Scientist: A histidine sits among leucines and alanines in a helical stretch of our target, a C2 domain-containing protein from Mortierellaceae. The binder is a nanobody, and both chains are numbered sequentially.

The target sequence is MGEKSLHILARHANSLEDVETAGKNDPLVVVTLDLEDKPSWKKSSVKNNAGTNVEWDEVLVLDNYDHSRHHNLYVDVLDKEKTANAVIGYCTIPLHQVIDAGGQLKAKFDLYNKDGKEKGTISLTLTIVNTSESGDNHDNDGPESKGLSTNDQKHQDHIKSLVLKEHGADAAALLGVAGALFLAGSAMRSKPKKEKN

The starting nanobody is QVQLVESGGGLVQAGGSLRLSCAASGSISSSDLVGWYRQAPGKQRELVAAILLDDITAYADSVKGRFTLSRDNAKNTVYLQMNSLKPEDTAVYYCNVRNRGSYWGQGTQVTVSS

Folding the sequences together gives this model.
């Protein structure tokens, strides 16, 4: 089983996309090894009114890390909202980098916005830790390197589902979707909404 | 904020075609929900067509197969191609863009004569 954990020190993010129509972003980070396993997702605190540059300096712990199964860390940067969080940016981080770095990587990663274009960065320290001891060596004094991040298709599909949720249940009904991602499907139908002017 | 300007409306005979355009003053993202609505005199405003993420689309049953929504992100413009027009398509047509806010254009009149 998983004798190891992945520790993510979410240090800071910079030059984030501004997704607010008024006011400043309220950013949080969400990380997971498995996008479809919501209980495994870990979140930072929300930094109210931080805008496009934010510091968290928070450790997030993903248990049951298994090198043979977990090839990627999925990172979402979200803007806190009342109903559904808005997507500021995201990236997929291949975890072989952490192994190649000897089990700890202090790096800056490029983020992608909702349109799949590069915008902003997130600085993380990633550490593979033996679960038998809850280590506190989550960082180091060394220089930050440039990390590799990608725009993995599975992560893109996840982001599409979040974008649909941003529009709310009203929009899902309008588009004839059940909250899952649908490419233009044969069964989709519009239903005109009755309302008074 | 985003300002929307519809164009392309007018008078057309039944069976004809029109292409409506909706030009945005700011960027329209593929993650924005873009739609066309219409309102005929004495009737409720109704959805005509909507698009999200360039490929999730919906059309009112009354226009399926006749109307096609498309977008050109480089030009910040959304189009509604209306073919095989019928008198019951007569209405003011509105463009709507939803993101964190909801923005409407002023409308463009489409009149289909028999």
């Amino acid at each position: 089983m998983g004798e190891k954990s992945l520790h993510i020190l979410a240090r800071h993010a910079n030059s984030l996309e501004d997704v607010e129509t008024a006011g400043k972003n309220d950013p949080l980070v969400v990380v997971t090894l498995d996008l479809e396993d919501k209980p495994s997702w870990k979140k930072s605190s929300v930094k109210n009114n931080a805008g496009t540059n934010v510091e968290w300096d928070e450790v997030l712990v993903l248990d049951n890390y298994d090198h043979s199964r977990h090839h990627n860390l999925y990172v979402d940067v979200l803007d806190k909202e009342k109903t559904a969080n808005a997507v500021i940016g995201y990236c997929t981080i291949p975890l072989h980098q952490v192994i190649d770095a000897g089990g700890q990587l202090k790096a800056k990663f490029d983020l992608y916005n909702k349109d799949g274009k590069e915008k902003g960065t997130i600085s993380l320290t990633l550490t593979i830790v033996n679960t038998s001891e809850s280590g506190d060596n989550h960082d180091n004094d060394g220089p930050e390197s440039k990390g590799l991040s990608t725009n993995d298709q599975k992560h893109q599909d996840h982001i599409k589902s979040l974008v649909l949720k941003e529009h709310g249940a009203d929009a899902a009904a309008l588009l004839g979707v059940a909250g899952a991602l649908f490419l233009a499907g044969s069964a989709m139908r519009s239903k005109p909404k009755k309302e008074k002017n | 904020q985003v300002q929307l300007v519809e164009s392309g409306g007018g008078l057309v005979q039944a069976g004809g075609s029109l292409r409506l355009s909706c030009a945005a003053s700011g960027s329209i993202s593929s993650s924005d929900l873009v739609g066309w609505y219409r309102q005929a005199p004495g009737k409720q405003r109704e959805l005509v067509a909507a698009i999200l993420l360039d490929d999730i689309t919906a059309y009112a049953d009354s226009v399926k197969g006749r109307f096609t929504l498309s977008r050109d992100n480089a030009k910040n413009t959304v189009y509604l191609q209306m073919n095989s027009l019928k008198p019951e398509d007569t209405a003011v047509y509105y463009c709507n863009v939803r993101n964190r806010g909801s923005y409407w254009g002023q409308g463009t009149q489409v009149t289909v004569s028999s």

How does it meet that histidine?

Colleague: The target's H167 lies against binder L33 and L52 and hydrogen-bonds to the backbone of binder S31. Nearby, CDR1 reaches the target's K114 and D115, and CDR3 reaches the loop around its V19. All these structures and outcomes come from computation, with nothing measured. Each candidate is compared with the parent, the best design so far.

Scientist: What happens with L52V+R100L, in CDR2 and CDR3?

Colleague: The modelled interface deteriorates. In the parent, L52 packs against the target's L164, H167 and L175, while R100 forms salt bridges with its D79 and E81. The candidate has no reliable placement. Valine has less reach and leucine has no charge, so either replacement could be responsible.

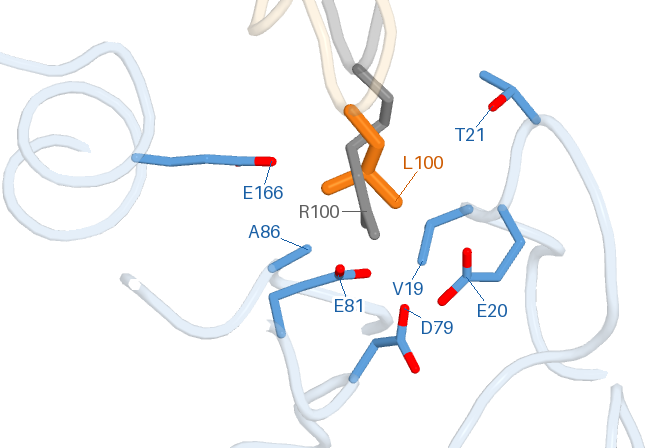
R100L is shown near target V19, D79 and E81, with the old side chain gray, the new one orange and target residues blue. Only one of the repeated predictions is pictured each time, with dashes for its possible hydrogen bonds; the discussion ignores those that don't recur across predictions.

Scientist: And D55H+A58L, both in CDR2?

Colleague: That candidate is less likely to bind, by the model. D55 only grazes the target's K160, and A58 rests on its L175. Afterwards the pose is uncertain. Leucine may crowd a space that fits alanine, though this pair cannot separate the two effects.

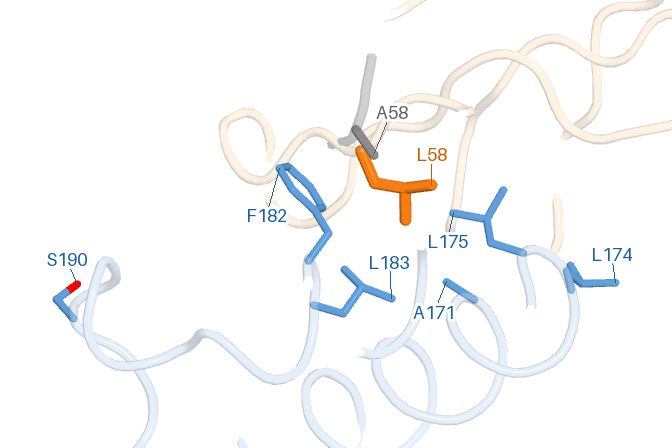
A58L is shown with target A171, L174 and L175.

Scientist: How does I56Y+R98Y fare?

Colleague: It is predicted to be deleterious. CDR2's I56 lies against the target's L175, and CDR3's R98 brushes its H167. With tyrosines at both positions, no dependable pose emerges, so I cannot say which is unwelcome.

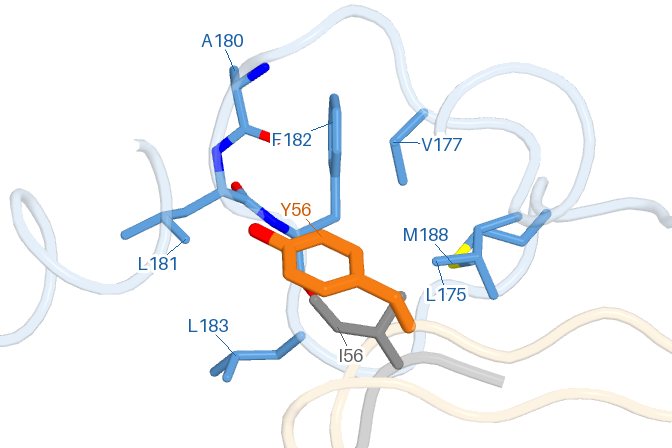
I56Y is overlaid on the parent's pose near target L175 and V177.

Scientist: What about S31M in CDR1?

Colleague: The modelled interface deteriorates. S31 nestles against the target's K114 and V163, with its backbone bonded to H167. The methionine candidate cannot be placed with confidence. Methionine has the same backbone groups, so I infer that its longer side chain lacks room or that the hydroxyl is missed.

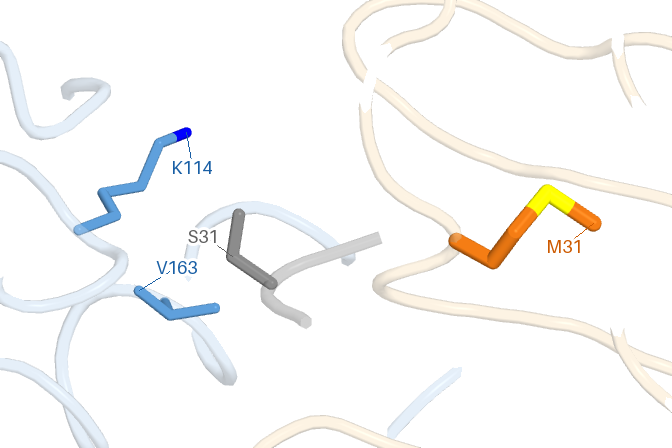
S31M is overlaid on the parent's pose beside target K114 and V163.

Scientist: Take L52K+L53I, neighbours in CDR2.

Colleague: By the model, this candidate is less likely to bind. L52 occupies the largely hydrophobic patch at the target's L164 and L175, and L53 leans on its K160 and V163. No convincing arrangement remains. Burying lysine's charge is probably costly, but isoleucine's branching could also disturb the fit.

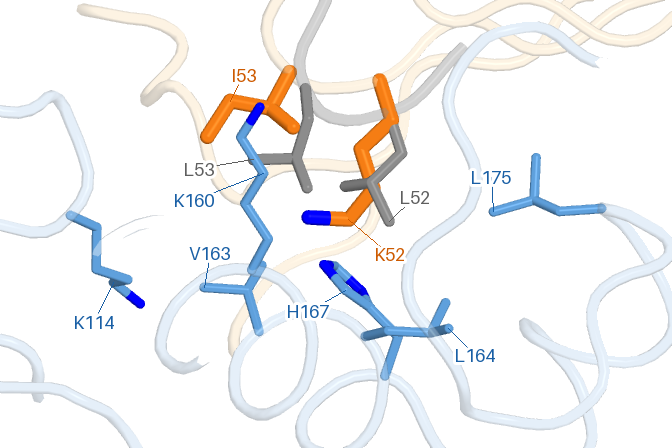
L52K+L53I is overlaid on the parent's pose near target K160, V163, L164, H167 and L175.

Scientist: What does A58H do alone?

Colleague: The replacement is predicted to be deleterious. Alanine's methyl group touches the target's L175, whereas histidine leaves the complex without a trustworthy pose. Both larger residues tried here appear in poorer candidates, which suggests limited space.

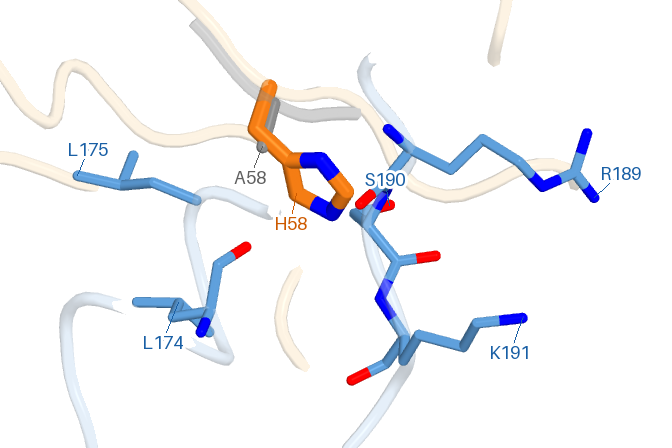
A58H is overlaid on the parent's pose beside target L174 and L175.

Scientist: And D55V alone?

Colleague: That is predicted to be neutral. Aspartate's faint contact with the target's K160 gives way to a valine with no consistent partner. The pose shifts, and binder I56 picks up the target's A178. The charge seems dispensable here, but without a gain the parent stays.

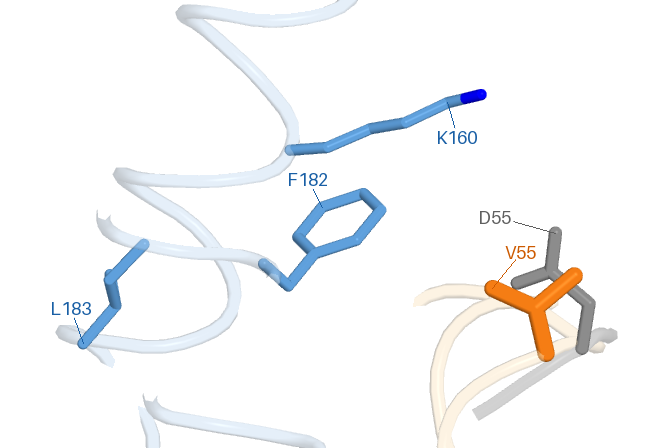
D55V is shown with target K160, F182 and L183.

Scientist: What comes of I56G+R100L?

Colleague: The modelled interface deteriorates. Glycine removes the side chain that touches the target's L175, and leucine gives up the charge that pairs with its D79 and E81. The docking becomes uncertain. R100L has now appeared in two poorer candidates, which casts suspicion on it without isolating it.

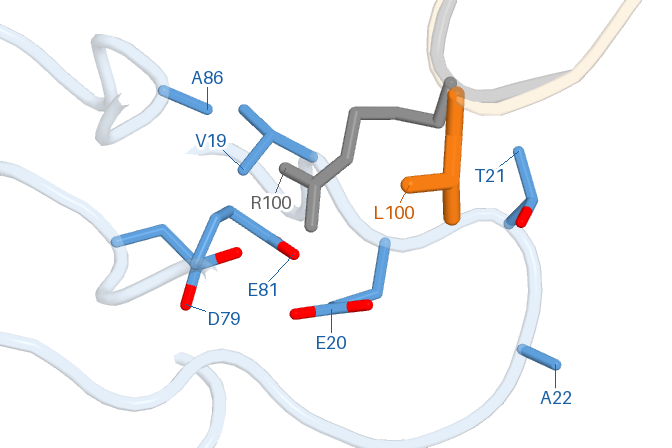
R100L is overlaid on the parent's pose near target V19, T21, D79 and E81.

Scientist: How about S29K+L53S, in CDR1 and CDR2?

Colleague: The pair is predicted to be deleterious. S29 hydrogen-bonds to the target's D115, and L53 covers its K160 and V163. The candidate has no well-defined pose. Lysine might complement an aspartate, but it is much longer than serine, and L53S removes hydrophobic surface. Either could matter.

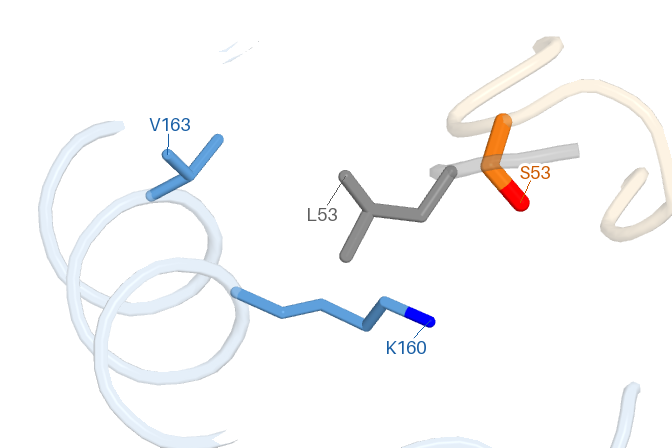
L53S is shown with target K160 and V163.

Scientist: What is the outcome for R98S in CDR3?

Colleague: The nanobody is less likely to bind, by the model. R98 hardly reaches the target's H167, yet with serine the placement becomes unreliable. So light a contact does not explain the loss. The arginine may contribute through its charge or by supporting the loop.

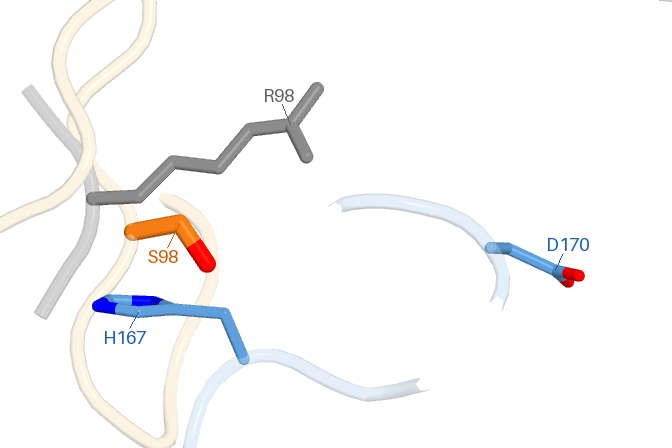
R98S is shown with target H167 and D170.

Scientist: And S30R in CDR1?

Colleague: The modelled interface improves. S30 hydrogen-bonds to the target's D115 through both backbone and side chain. Arginine keeps the backbone bond, bonds to D115's own backbone and packs against that residue. Its longer reach probably helps it engage this loop, although no salt bridge appears. This candidate becomes the parent.

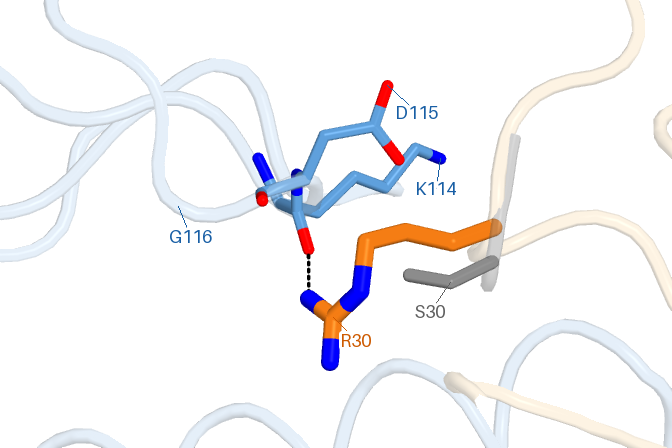
S30R is shown with target K114, D115 and G116.

Scientist: What does S29H+G101E do, in CDR1 and CDR3?

Colleague: The model finds it neutral. Serine's hydrogen bond to the target's D115 fades to a glancing histidine contact, while binder S31 gains a bond to D115. Glutamate, like the glycine before it, merely skims the target's T21. Binder R100 stops packing on the target's E81 but gains contacts with V19 and E20. These exchanges may cancel, and the parent is retained.

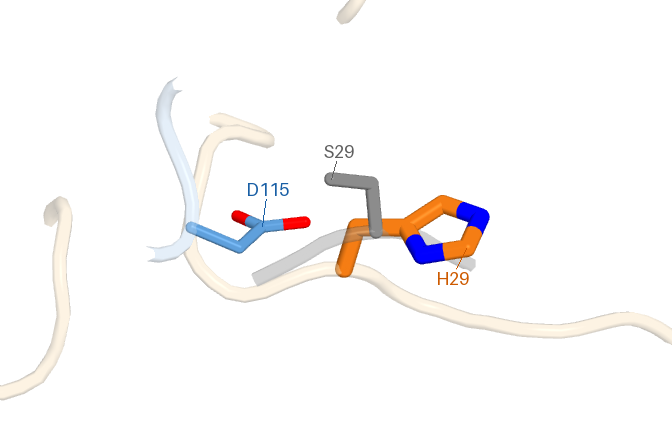
S29H is shown beside target D115.

Scientist: How does R30S+L33I turn out, both in CDR1?

Colleague: It is predicted to be strongly deleterious. In the parent, R30 holds the target's D115 and L33 packs against its H167 and L175. The candidate has no credible pose. Restoring serine makes this the starting design plus L33I, and the starting design does have a defined pose. That implicates isoleucine, whose branch close to the backbone may fit poorly.

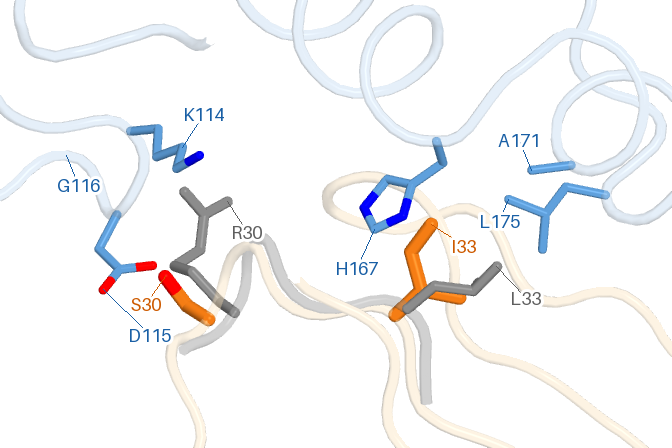
R30S+L33I is overlaid on the parent's pose near target D115, H167, A171 and L175.

Scientist: What about L53Y+D55T in CDR2?

Colleague: This candidate is more likely to bind, by the model. Tyrosine keeps leucine's packing on the target's K160 and V163 and adds a hydrogen bond to the backbone of K114. D55, which in this parent forms a salt bridge with K160, becomes a threonine with no lasting contact.

The pose shifts. Binder S31 gains a bond to the target's D115, while R30 stops packing there and approaches the like-charged K160. Binder R100 trades its salt bridge to the target's D79 and packing on E81 for a bond to the backbone of D18. Tyrosine's ring and hydroxyl offer a plausible explanation, but neither replacement is tested alone. Both go into the new parent.

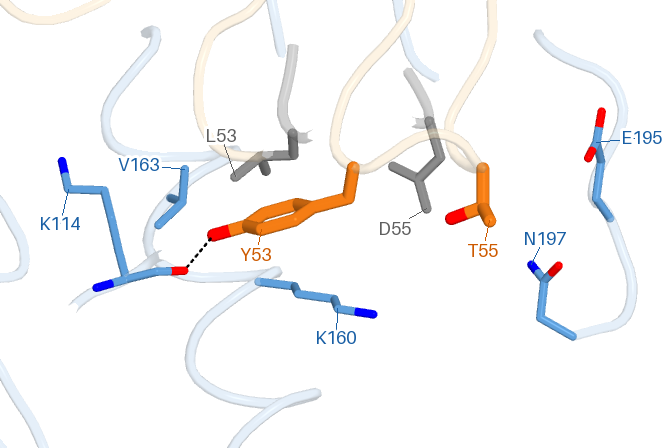
L53Y+D55T is shown with target K114, K160 and V163.

Scientist: And I56W, in the same loop?

Colleague: The replacement is predicted to be beneficial. In the current parent, I56 has no regular contact with the target. Tryptophan spans the target's K160, L164, L175 and V177, and as the pose adjusts, binder L33 gains the target's A171. The broad ring apparently covers hydrophobic surface that isoleucine cannot reach. This also cautions against blaming ring size for the earlier I56Y+R98Y result. W56 is carried forward.

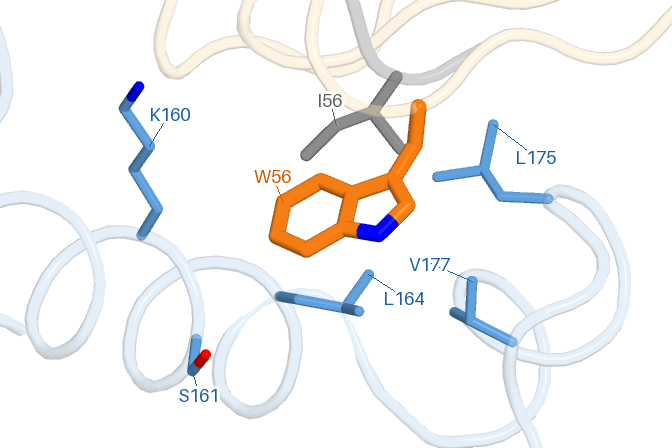
I56W is shown with target K160, S161, L164, L175 and V177.

Scientist: What does S29N do in CDR1?

Colleague: The modelled interface deteriorates. Serine's hydrogen bond to the target's D115 becomes simple packing, and binder W56 loses the target's L175 and V177. A small change in CDR1 may alter how CDR2 sits. The parent keeps its serine.

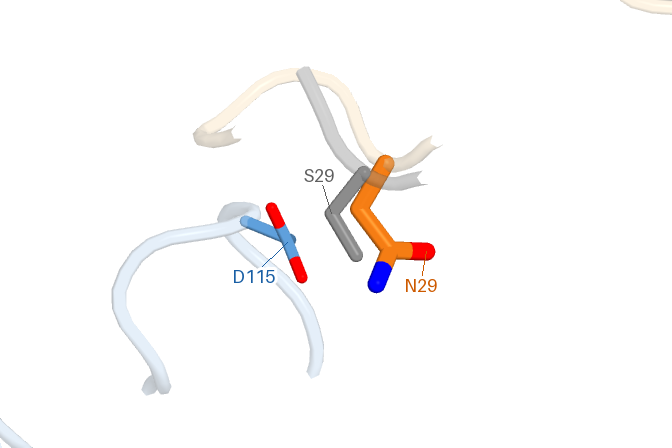
S29N is shown beside target D115.

Scientist: And S29N+G101R?

Colleague: By the model, it is more likely to bind than the parent. N29 again packs on the target's D115 in place of serine's hydrogen bond. G101 has no steady contact, and R101 only brushes the target's T21. The pose shifts, and this time binder W56 keeps the target's L175 and V177.

Since S29N alone is deleterious in the model, G101R makes the difference in this background. Its own contact is too faint to explain that, though it may reshape CDR3 or favor the acidic surroundings. Both replacements are kept.

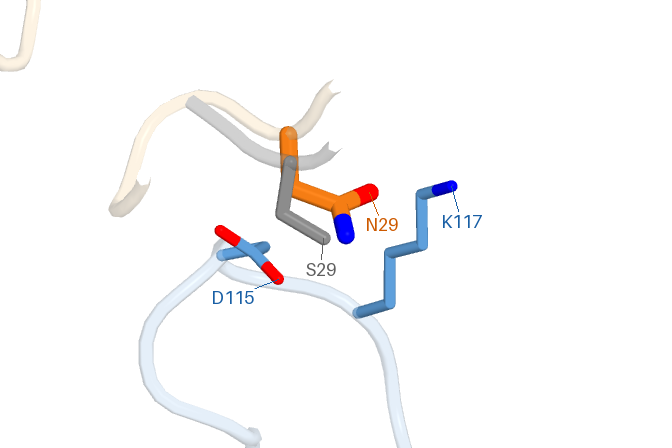
S29N is shown with target D115 and K117.

Scientist: Which design is best overall?

Colleague: That one, which carries S29N+S30R+L53Y+D55T+I56W+G101R. Its modelled interface improves greatly on the start and is predicted with confidence.

Its sequence is QVQLVESGGGLVQAGGSLRLSCAASGSINRSDLVGWYRQAPGKQRELVAAILYDTWTAYADSVKGRFTLSRDNAKNTVYLQMNSLKPEDTAVYYCNVRNRRSYWGQGTQVTVSS

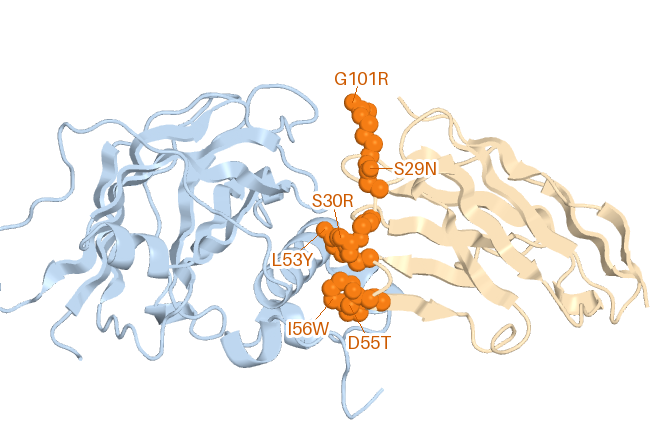
The whole final complex shows the target in pale blue, the binder in pale orange and the side chains that differ from the start as orange spheres.

Scientist: So what does this target want from a binder?

Colleague: The predictions favor hydrophobic cover over the target's L164, H167, A171, L174 and L175. That comes from binder leucines at 33, 47 and 52, a small alanine at 58 and a broad tryptophan at 56. Tyrosine at 53 combines packing on the target's K160 and V163 with a bond to the backbone of K114.

Around that patch, they favor hydrogen bonding. Binder R30 and the small S31 hold the target's D115. In the final design, binder R98 forms a salt bridge with the target's D170 and bonds to the backbone of H167, while R100 bonds to the backbone of V19 and E20. Binder position 55 needs no charge, and asparagine at 29 is favored only alongside arginine at 101.

The predictions argue against methionine at binder position 31, histidine at 58, serine at 98 and probably isoleucine at 33. Shortening or charging L52 and replacing R100 with leucine also look risky, though that evidence comes only from paired replacements.